# Fitting a nanobody to a phenylalanine-rich patch

A lone arginine sits in a loop of an archaeal DUF192 domain-containing protein, the only positive charge on a patch crowded with phenylalanines. That protein was the target in this run, and the binder was a 112-residue nanobody.

Target sequence: MKITKNNKLIADKVCDCKSWKSFFGLRFRAGFKPFNAFLIHMLPDSVLDSFFVHFNFTAVWLTAQGKVLKVEKCTPNHFYAQVKSQNLVLELPANNKAGIKIGDTLFFQTAK

Starting nanobody: EVQLVESGGGLVQAGGSLRLSCVASGITISNGPMAWYRQPPGNERDWVATIILDNTAYADSVKGRFTVSRDNAKNTLYLQMNSLEPEDTATYYCWDPLRNIWGQGTLVTVSS

Structure prediction before any mutation:
């Protein structure tokens, strides 16, 4: 899966975290490798957390259409409030240079 | 319908112990994230403890005194509270952050 903004590559080794295994996401990992992003599928009312994540990361809340609703710099062991119309959360390394801002639209391209 | 119901609150002298229970109905609480919060009189809800799988995390103010656990067979979350202090006086809530569902709360009063 590839994720782009304005035809610029954001991530190309994305863990698409579907099903119950989505709780694991970044938990209990040393870092993002072999991936460079994690995509979490959220219920409308779900609350994102960073418990048992051992490093900082950037979280990007998205609509189903890829519109950016919220961007948060996340630290371990916190809860982060849900956002109206949330569908996905994109997790990126804390040092990412993507420049993602509220109101941006991200494009998702599957490998087929 | 989906409900979380806390019990086990009451009046206890400082230094005493209480065990709170949170029984889930309409859903199975297993392996997923669950949390305890408390609301002291006249204050906002404060995080107390989180459990995900068998991993637990605690607020600094309760570390070493409180233990969160769950019994999957009984669909019940527990909070064991030891060495209680007057500052622990609050209404205690269990919370399912995945579904964003709160219990009604159980009052704990710690007298000096």
């Amino acid at each position: 899966m590839k994720i782009t903004k304005n035809n610029k590559l954001i991530a190309d080794k994305v863990c698409d975290c579907k099903s119950w295994k989505s709780f694991f996401g970044l938990r209990f990992r040393a870092g993002f490798k072999p991936f460079n992003a994690f995509l979490i599928h959220m219920l409308p009312d779900s609350v994102l957390d960073s418990f048992f994540v051992h490093f900082n990361f950037t979280a990007v809340w998205l609509t189903a259409q890829g519109k950016v609703l919220k961007v948060e710099k996340c630290t371990p062991n916190h809860f982060y409030a849900q956002v109206k119309s949330q569908n996905l959360v994109l997790e990126l390394p804390a040092n990412n240079k993507a420049g993602i801002k509220i109101g941006d639209t991200l494009f998702f391209q599957t490998a087929k | 319908e989906v409900q979380l119901v806390e019990s086990g609150g009451g009046l206890v002298q400082a230094g005493g112990s209480l065990r709170l229970s949170c029984v889930a109905s309409g859903i199975t609480i297993s392996n997923g994230p669950m949390a305890w919060y408390r609301q002291p009189p006249g204050n906002e809800r404060d995080w107390v403890a989180t459990i995900i799988l068998d991993n637990t995390a605690y607020a600094d103010s309760v570390k070493g005194r409180f233990t969160v656990s769950r019994d999957n067979a009984k669909n019940t979350l527990y909070l064991q509270m030891n060495s209680l202090e007057p500052e622990d006086t609050a209404t205690y809530y269990c919370w399912d952050p995945l579904r964003n569902i709160w219990g009604q709360g159980t009052l704990v009063t710690v007298s000096s």

Every structure and binding outcome here is a computer prediction, and none was measured in the lab. A script chose the edits, and each variant was compared with the parent, meaning the best design up to that point. Numbering runs sequentially along each chain and follows no antibody scheme. Edited residues always belong to the nanobody, mostly to its binding loops, the CDRs.

## 1. Leu53→Ile and Thr56→Pro

Both edits fell in CDR2. The starting nanobody had no dependable pose on the target, so neither old residue had known contacts.

The modelled interaction got weaker, and the starting design remained the parent. The variant had no dependable pose either, leaving no contacts to explain the difference.

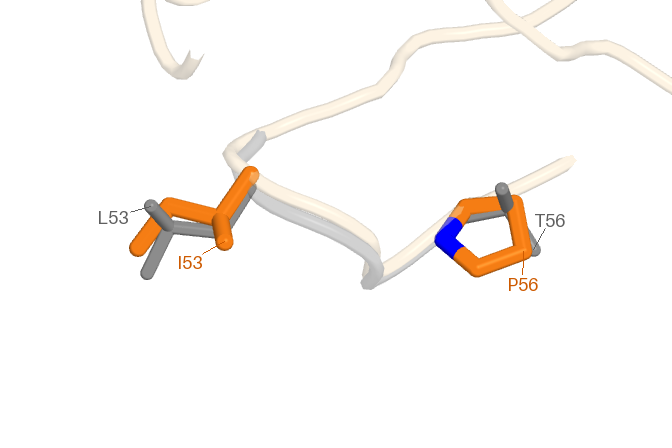
Leu53→Ile and Thr56→Pro, with no target residue near enough to draw; close-ups show old side chains in gray, new ones in orange and target residues in blue. Throughout, dashed lines are the polar contacts of just the one model drawn; the text counts only contacts that most of the models share.

## 2. Thr50→Leu

Next, a small polar residue in CDR2, also without known contacts, was exchanged for a larger hydrophobic one.

This edit was computed to be favorable, and the variant became the parent. The nanobody now had a credible pose, with Leu50 against the target's Phe51. Leucine probably suited that aromatic ring because it offers more nonpolar surface than threonine and has no hydroxyl to bury.

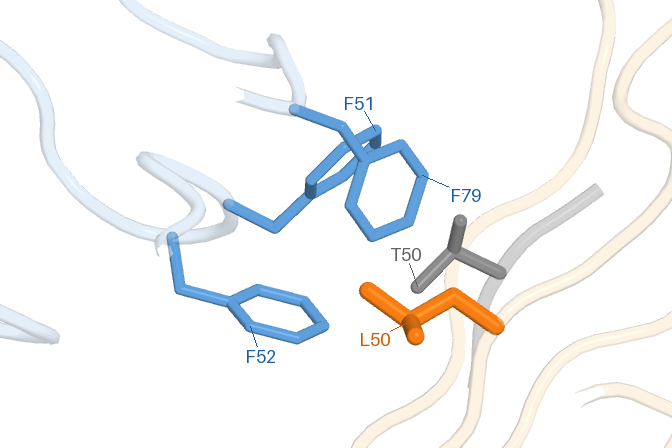
Thr50→Leu with the target's Phe51, Phe52 and Phe79.

## 3. Arg99→Ile and Asn100→Ile

Two polar CDR3 residues became isoleucines. Arg99 had grazed the target's Leu43 and Asp45, while Asn100 had rested against Asp45 and Val47.

The modelled interaction became much weaker, and the pose turned uncertain. Isoleucine offers an aspartate neither a countercharge nor a side-chain hydrogen bond, so this corner may prefer polar partners. Either edit could have been responsible.

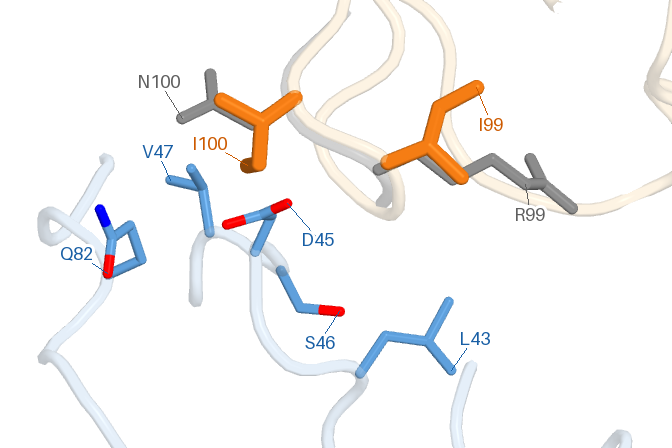
Arg99→Ile and Asn100→Ile, overlaid on the parent's pose near the target's Leu43, Asp45 and Val47.

## 4. Trp95→Lys

Trp95, at the start of CDR3, lay against the target's Val47 and Phe79. Lysine replaced its broad ring with a flexible, charged chain.

The swap was computed to be strongly unfavorable, with no reliable placement on the target. It likely removed useful packing while bringing a charge to two hydrophobic residues that could not compensate for it.

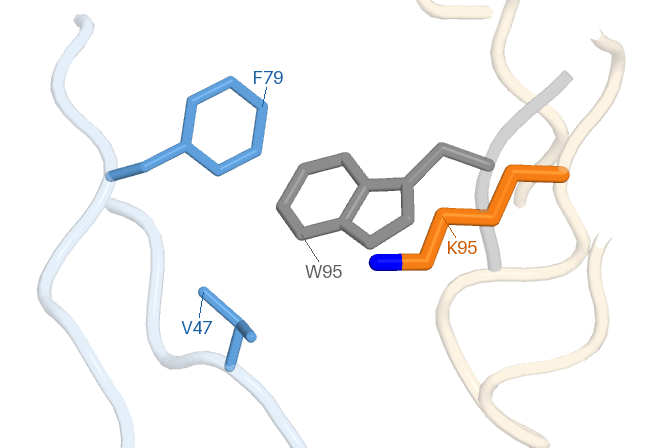
Trp95→Lys beside the target's Val47 and Phe79.

## 5. Asn100→Gly

This edit removed the side chain that met the target's Asp45 and Val47, leaving Arg99 in place.

A far weaker modelled interaction followed, and the pose was lost. Because the edit came alone, it showed that position 100 mattered in this parent. Asparagine may have supplied a close polar fit, and glycine may also have loosened CDR3.

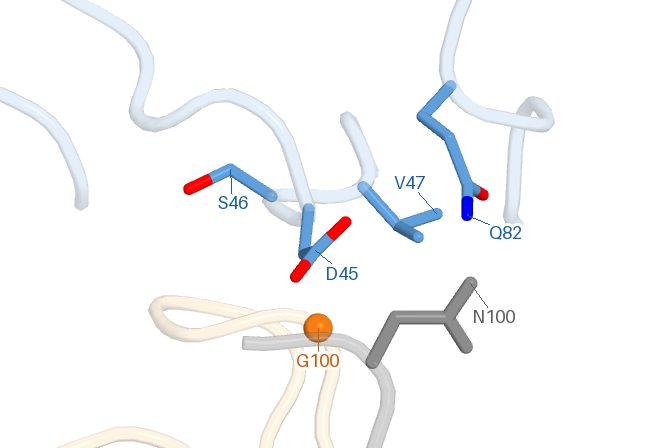
Asn100→Gly with the target's Asp45, Ser46, Val47 and Gln82.

## 6. Asn55→Asp and Ala57→Pro

In CDR2, Asn55 touched the target's Phe28 and Phe52, and Ala57 sat against Phe51 and Phe52. One edit added a negative charge and the other constrained the backbone.

Together they were computed to be highly unfavorable, and no trustworthy pose emerged. A carboxylate is costly to bury among phenyl rings, and proline could have distorted the loop. The variant could not separate these explanations.

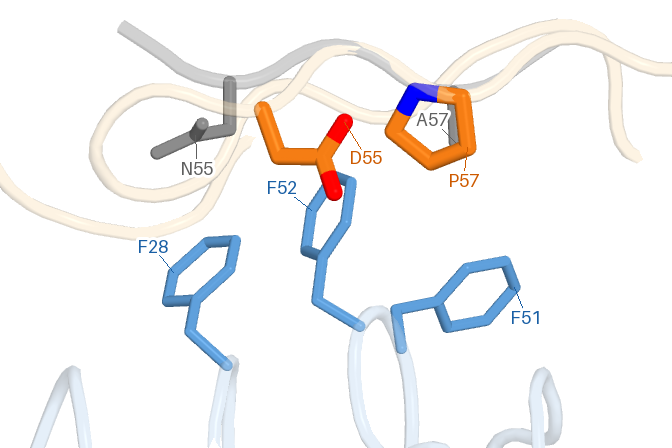
Asn55→Asp and Ala57→Pro, overlaid on the parent's pose by the target's Phe28, Phe51 and Phe52.

## 7. Leu53→Ile and Asn55→Asp

Here the aspartate was paired with a change of shape at Leu53, which leaned on the target's Phe24. Asn55 lay against Phe28 and Phe52.

The modelled interaction weakened sharply, leaving the binding position unresolved. With Asp55 common to two large losses, charge beside those rings was a reasonable suspect. However, Ile53 had also appeared in a weaker variant.

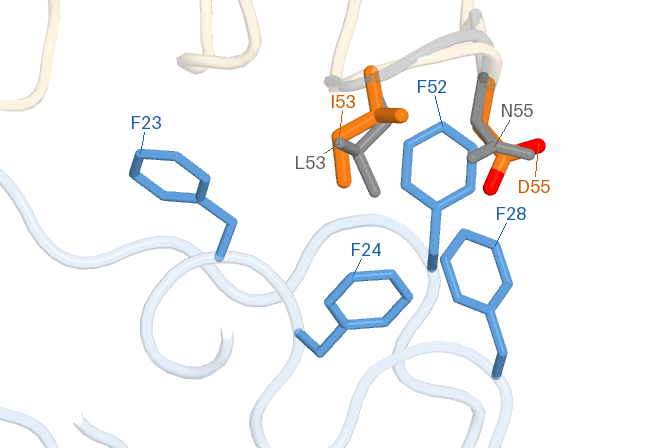
Leu53→Ile and Asn55→Asp, overlaid on the parent's pose with the target's Phe23, Phe24, Phe28 and Phe52.

## 8. Leu53→Glu and Ala57→Gly

Glutamate replaced the leucine touching the target's Phe24, while glycine removed the methyl group that met Phe51 and Phe52.

The computed effect was very unfavorable, and the nanobody no longer settled into a clear pose. Both edits took nonpolar surface away from aromatic partners, a plausible cause whichever contributed more.

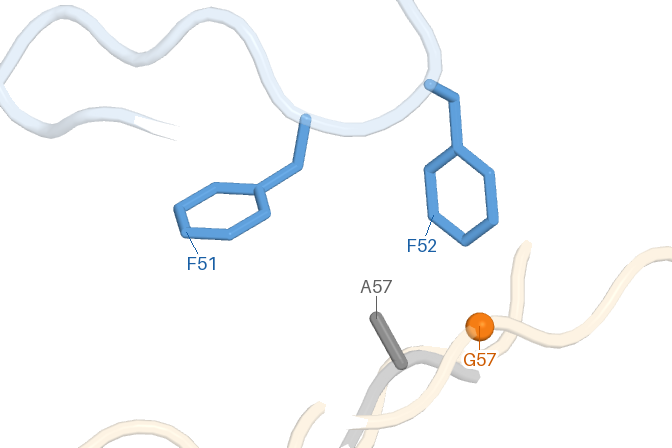
Ala57→Gly next to the target's Phe51 and Phe52.

## 9. Leu50→Ile and Ile52→Arg

Leu50, against the target's Phe51, became its isomer. Ile52, which contacted Arg27 and Phe52, became arginine.

This pair made the modelled interaction much weaker and left no convincing pose. Arg52 may have been repelled by the target's Arg27. Isoleucine, which branches closer to the backbone than leucine, may also have fitted Phe51 less well.

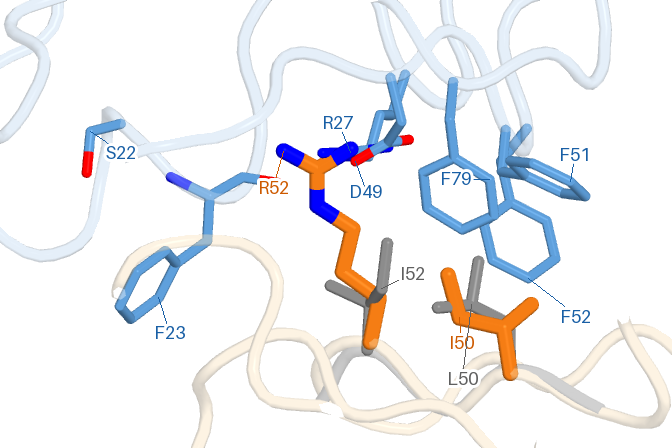
Leu50→Ile and Ile52→Arg, overlaid on the parent's pose near the target's Arg27, Phe51 and Phe52.

## 10. Asn55→Gly

This time position 55 changed alone, losing the side chain that touched the target's Phe28 and Phe52.

Glycine was computed to be far less favorable, and the pose became unreliable. No charge had been added, so the likely cost was lost contact with the rings or extra flexibility in CDR2.

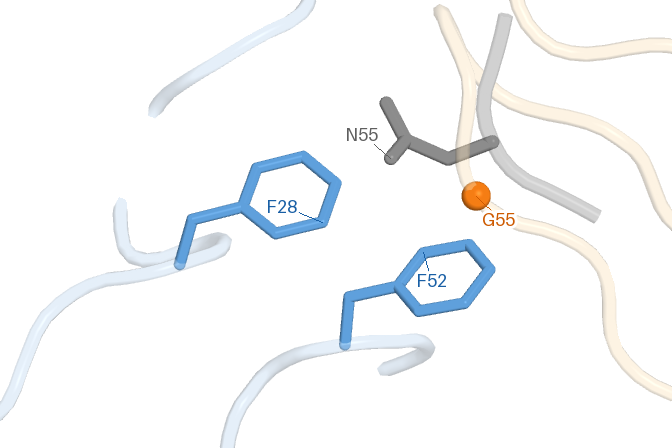
Asn55→Gly with the target's Phe28 and Phe52.

## 11. Pro97→Ser and Asn100→Lys

Both edits lay in CDR3. Pro97 formed a backbone-to-backbone hydrogen bond with the target's Val47, and Asn100 contacted Asp45 and Val47.

The modelled interaction came out much weaker, with no settled pose. Serine can make the same backbone bond, but may have held the loop less firmly. Lysine might have paired with Asp45, yet any such attraction was not enough to sustain the complex.

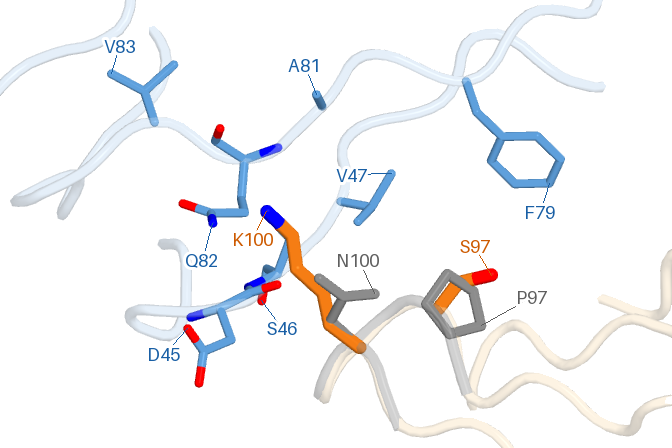
Pro97→Ser and Asn100→Lys, overlaid on the parent's pose near the target's Asp45, Val47 and Phe79.

## 12. Leu53→Gly and Asn55→Phe

These edits shifted bulk along CDR2, removing the leucine beside the target's Phe24 and putting a ring where Asn55 met Phe28 and Phe52.

The combination was computed to be strongly unfavorable, and its placement was uncertain. Phenylalanine is a natural partner for other rings, so this parent may have depended on Leu53. With two edits and no usable contacts, that remained a guess.

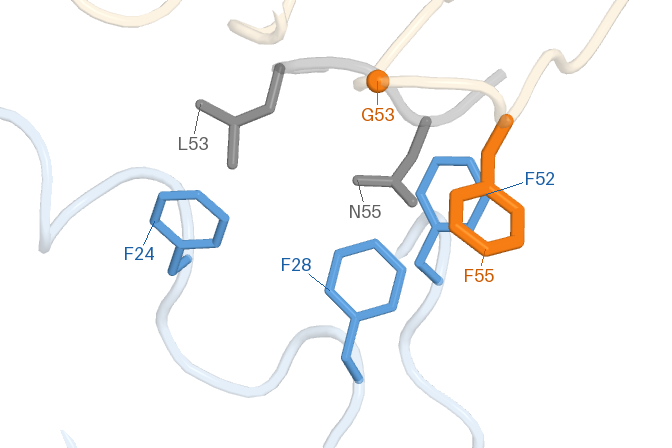
Leu53→Gly and Asn55→Phe with the target's Phe24, Phe28 and Phe52.

## 13. Gly32→Ala and Leu50→Asn

Gly32 in CDR1, which only brushed the target's Phe23, gained a methyl group. Leu50, against Phe51, became a polar amide.

The modelled interaction fell off steeply, and the pose could no longer be trusted. This fitted the earlier preference for leucine over polar threonine at position 50, although Ala32 may have contributed.

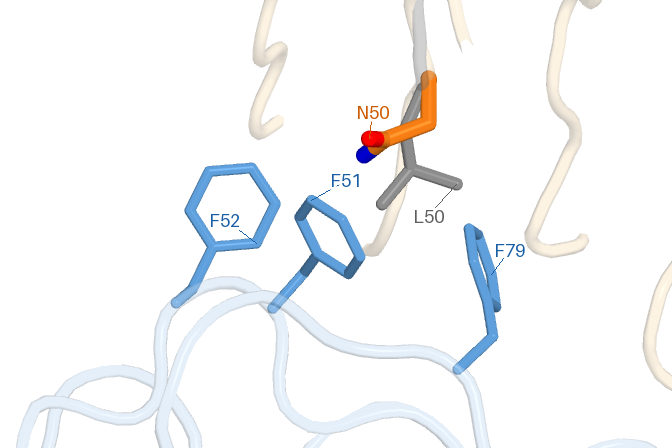
Leu50→Asn, overlaid on the parent's pose beside the target's Phe51, Phe52 and Phe79.

## 14. Pro33→Arg and Asn55→Phe

Pro33 in CDR1 rested on the target's Phe23 and was replaced by a long, positively charged side chain. Asn55, against Phe28 and Phe52, again became phenylalanine.

The modelled interaction became far stronger, and both edits passed into the new parent. Arg33 formed a salt bridge with the target's Asp49 and hydrogen bonds to Ser46 and the backbone of Val47. Those partners probably offset its closeness to the like-charged Arg27.

Phe55 kept the contacts with Phe28 and Phe52, now ring against ring. Elsewhere, the nanobody's Leu53 gained contact with Phe23 while its Leu98 lost it. The new polar network was an appealing explanation, but neither edit was tested alone.

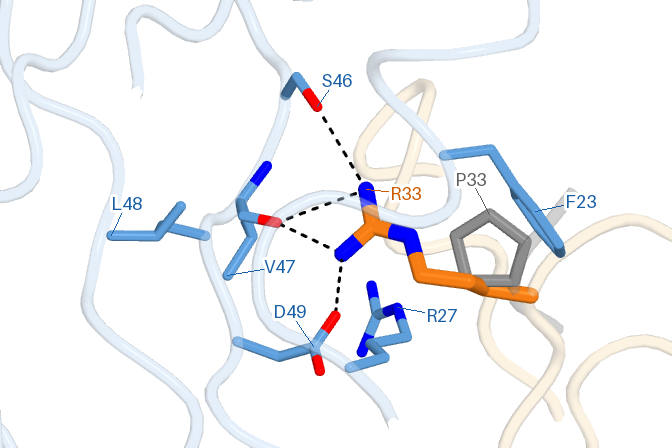
Pro33→Arg with the target's Phe23, Arg27, Ser46, Val47 and Asp49.

## 15. Ala57→Phe

Another ring went into CDR2, replacing the small alanine that sat against the target's Phe51 and Phe52.

It was computed to be very unfavorable, and the parent stayed. Phe57 still touched both rings and also reached the target's Asn77, so the contacts alone did not explain the loss. The larger side chain may have crowded a space that alanine already filled.

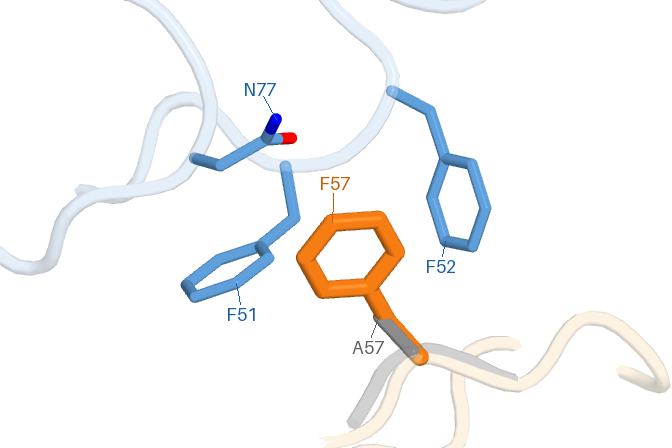
Ala57→Phe among the target's Phe51, Phe52 and Asn77.

## 16. Leu53→Gly and Leu98→Thr

Two leucines were trimmed. Leu53 lay against the target's Phe23 and Phe24, while Leu98 in CDR3 contacted Leu43 and made a backbone hydrogen bond to Ser46.

The modelled interaction was essentially unchanged, so the parent was retained. Gly53 only skimmed Phe23, and Thr98 lightly touched Leu43, Asp45 and Ser46. Perhaps the interface, now including Arg33, could spare some packing, or perhaps the edits offset each other.

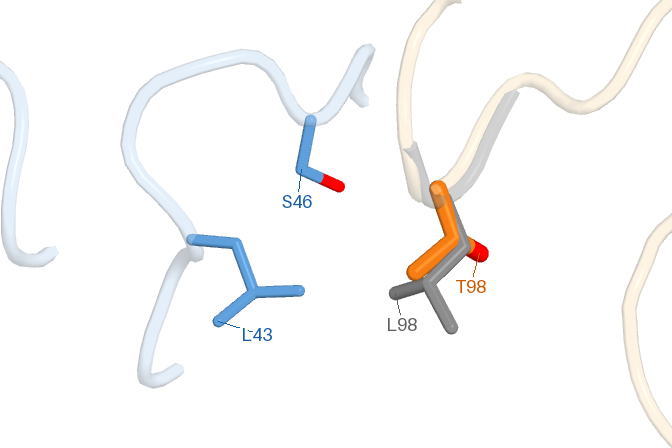
Leu98→Thr with the target's Leu43 and Ser46.

## 17. Thr28→Asn and Leu98→Thr

Threonine again replaced the leucine that met the target's Leu43 and Ser46. The other edit was at Thr28 in CDR1, which had no lasting contact with the target.

This pairing strengthened the modelled interaction and became the parent. Thr98 kept the backbone hydrogen bond to Ser46 but gave up packing on Leu43, and Asn28 made no consistent contact. No new contact accounted for the gain, which could not be assigned to either edit.

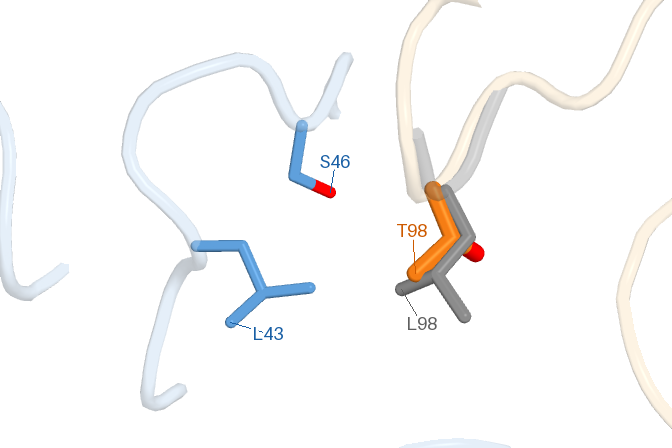
Leu98→Thr beside the target's Leu43 and Ser46.

## 18. Gly32→Val and Pro97→Ile

Both positions received branched hydrophobic side chains. Gly32 grazed the target's Phe23, while Pro97 touched Phe79 and shared a backbone hydrogen bond with Val47.

The pair was computed to be about neutral and was not carried forward. Val32 still only brushed Phe23, and Ile97 preserved proline's contacts while adding packing on Val47. The nanobody's Leu50 also reached Phe52, and its Asn100 hydrogen-bonded to the backbone of Asp45. Proline thus appeared replaceable in this parent, but the extra contacts brought no clear predicted gain.

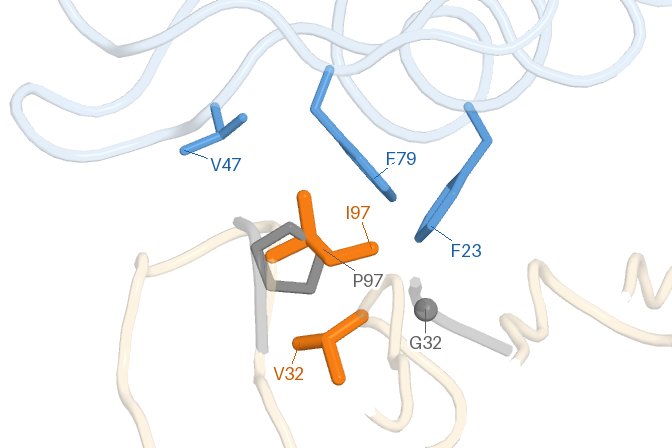
Gly32→Val and Pro97→Ile with the target's Phe23, Val47 and Phe79.

## The best design

Variant 17 was the best overall, carrying Thr28→Asn, Pro33→Arg, Thr50→Leu, Asn55→Phe and Leu98→Thr. Its modelled interaction was far stronger than that of the starting nanobody, and its interface was predicted with confidence.

Final sequence: EVQLVESGGGLVQAGGSLRLSCVASGINISNGRMAWYRQPPGNERDWVALIILDFTAYADSVKGRFTVSRDNAKNTLYLQMNSLEPEDTATYYCWDPTRNIWGQGTLVTVSS

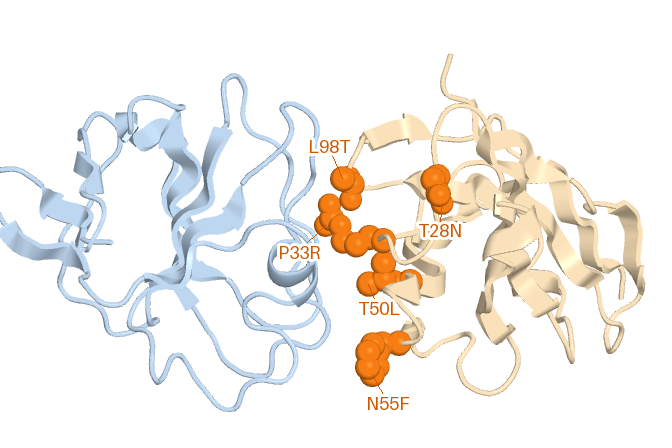
The final complex, with the target in pale blue, the nanobody in pale orange and side chains that differ from the start as orange spheres.

## What this target wants

The predictions favor hydrophobic cover for the target's phenylalanines. In CDR2, that meant Leu50 on Phe51 and Phe79, Ile52 on Phe52 and Arg27, Leu53 on Phe24, Phe55 on Phe28 and Phe52, and a small Ala57 on Phe51 and Phe52. The nanobody's Trp95 covered Val47 and Phe79, and its framework residues Tyr37 and Trp47, never edited, also met Phe79.

Along the target's loop from Asp45 to Asp49, they favor polar partners. The nanobody's Arg33 paired with Asp49 and hydrogen-bonded to Ser46 and Val47, Asn100 sat beside Asp45, and positions 97 and 98 supplied backbone hydrogen bonds while tolerating some side-chain changes.

The clearest things to avoid, each predicted to be very costly on its own, were lysine at nanobody position 95, glycine at 55 or 100, and phenylalanine at 57. Paired edits also argued, less directly, against charges at 52, 53 and 55 and a polar side chain at 50. Overall, the predictions favor nonpolar side chains sized to fit against the rings, with charge placed where the target offers a partner for it.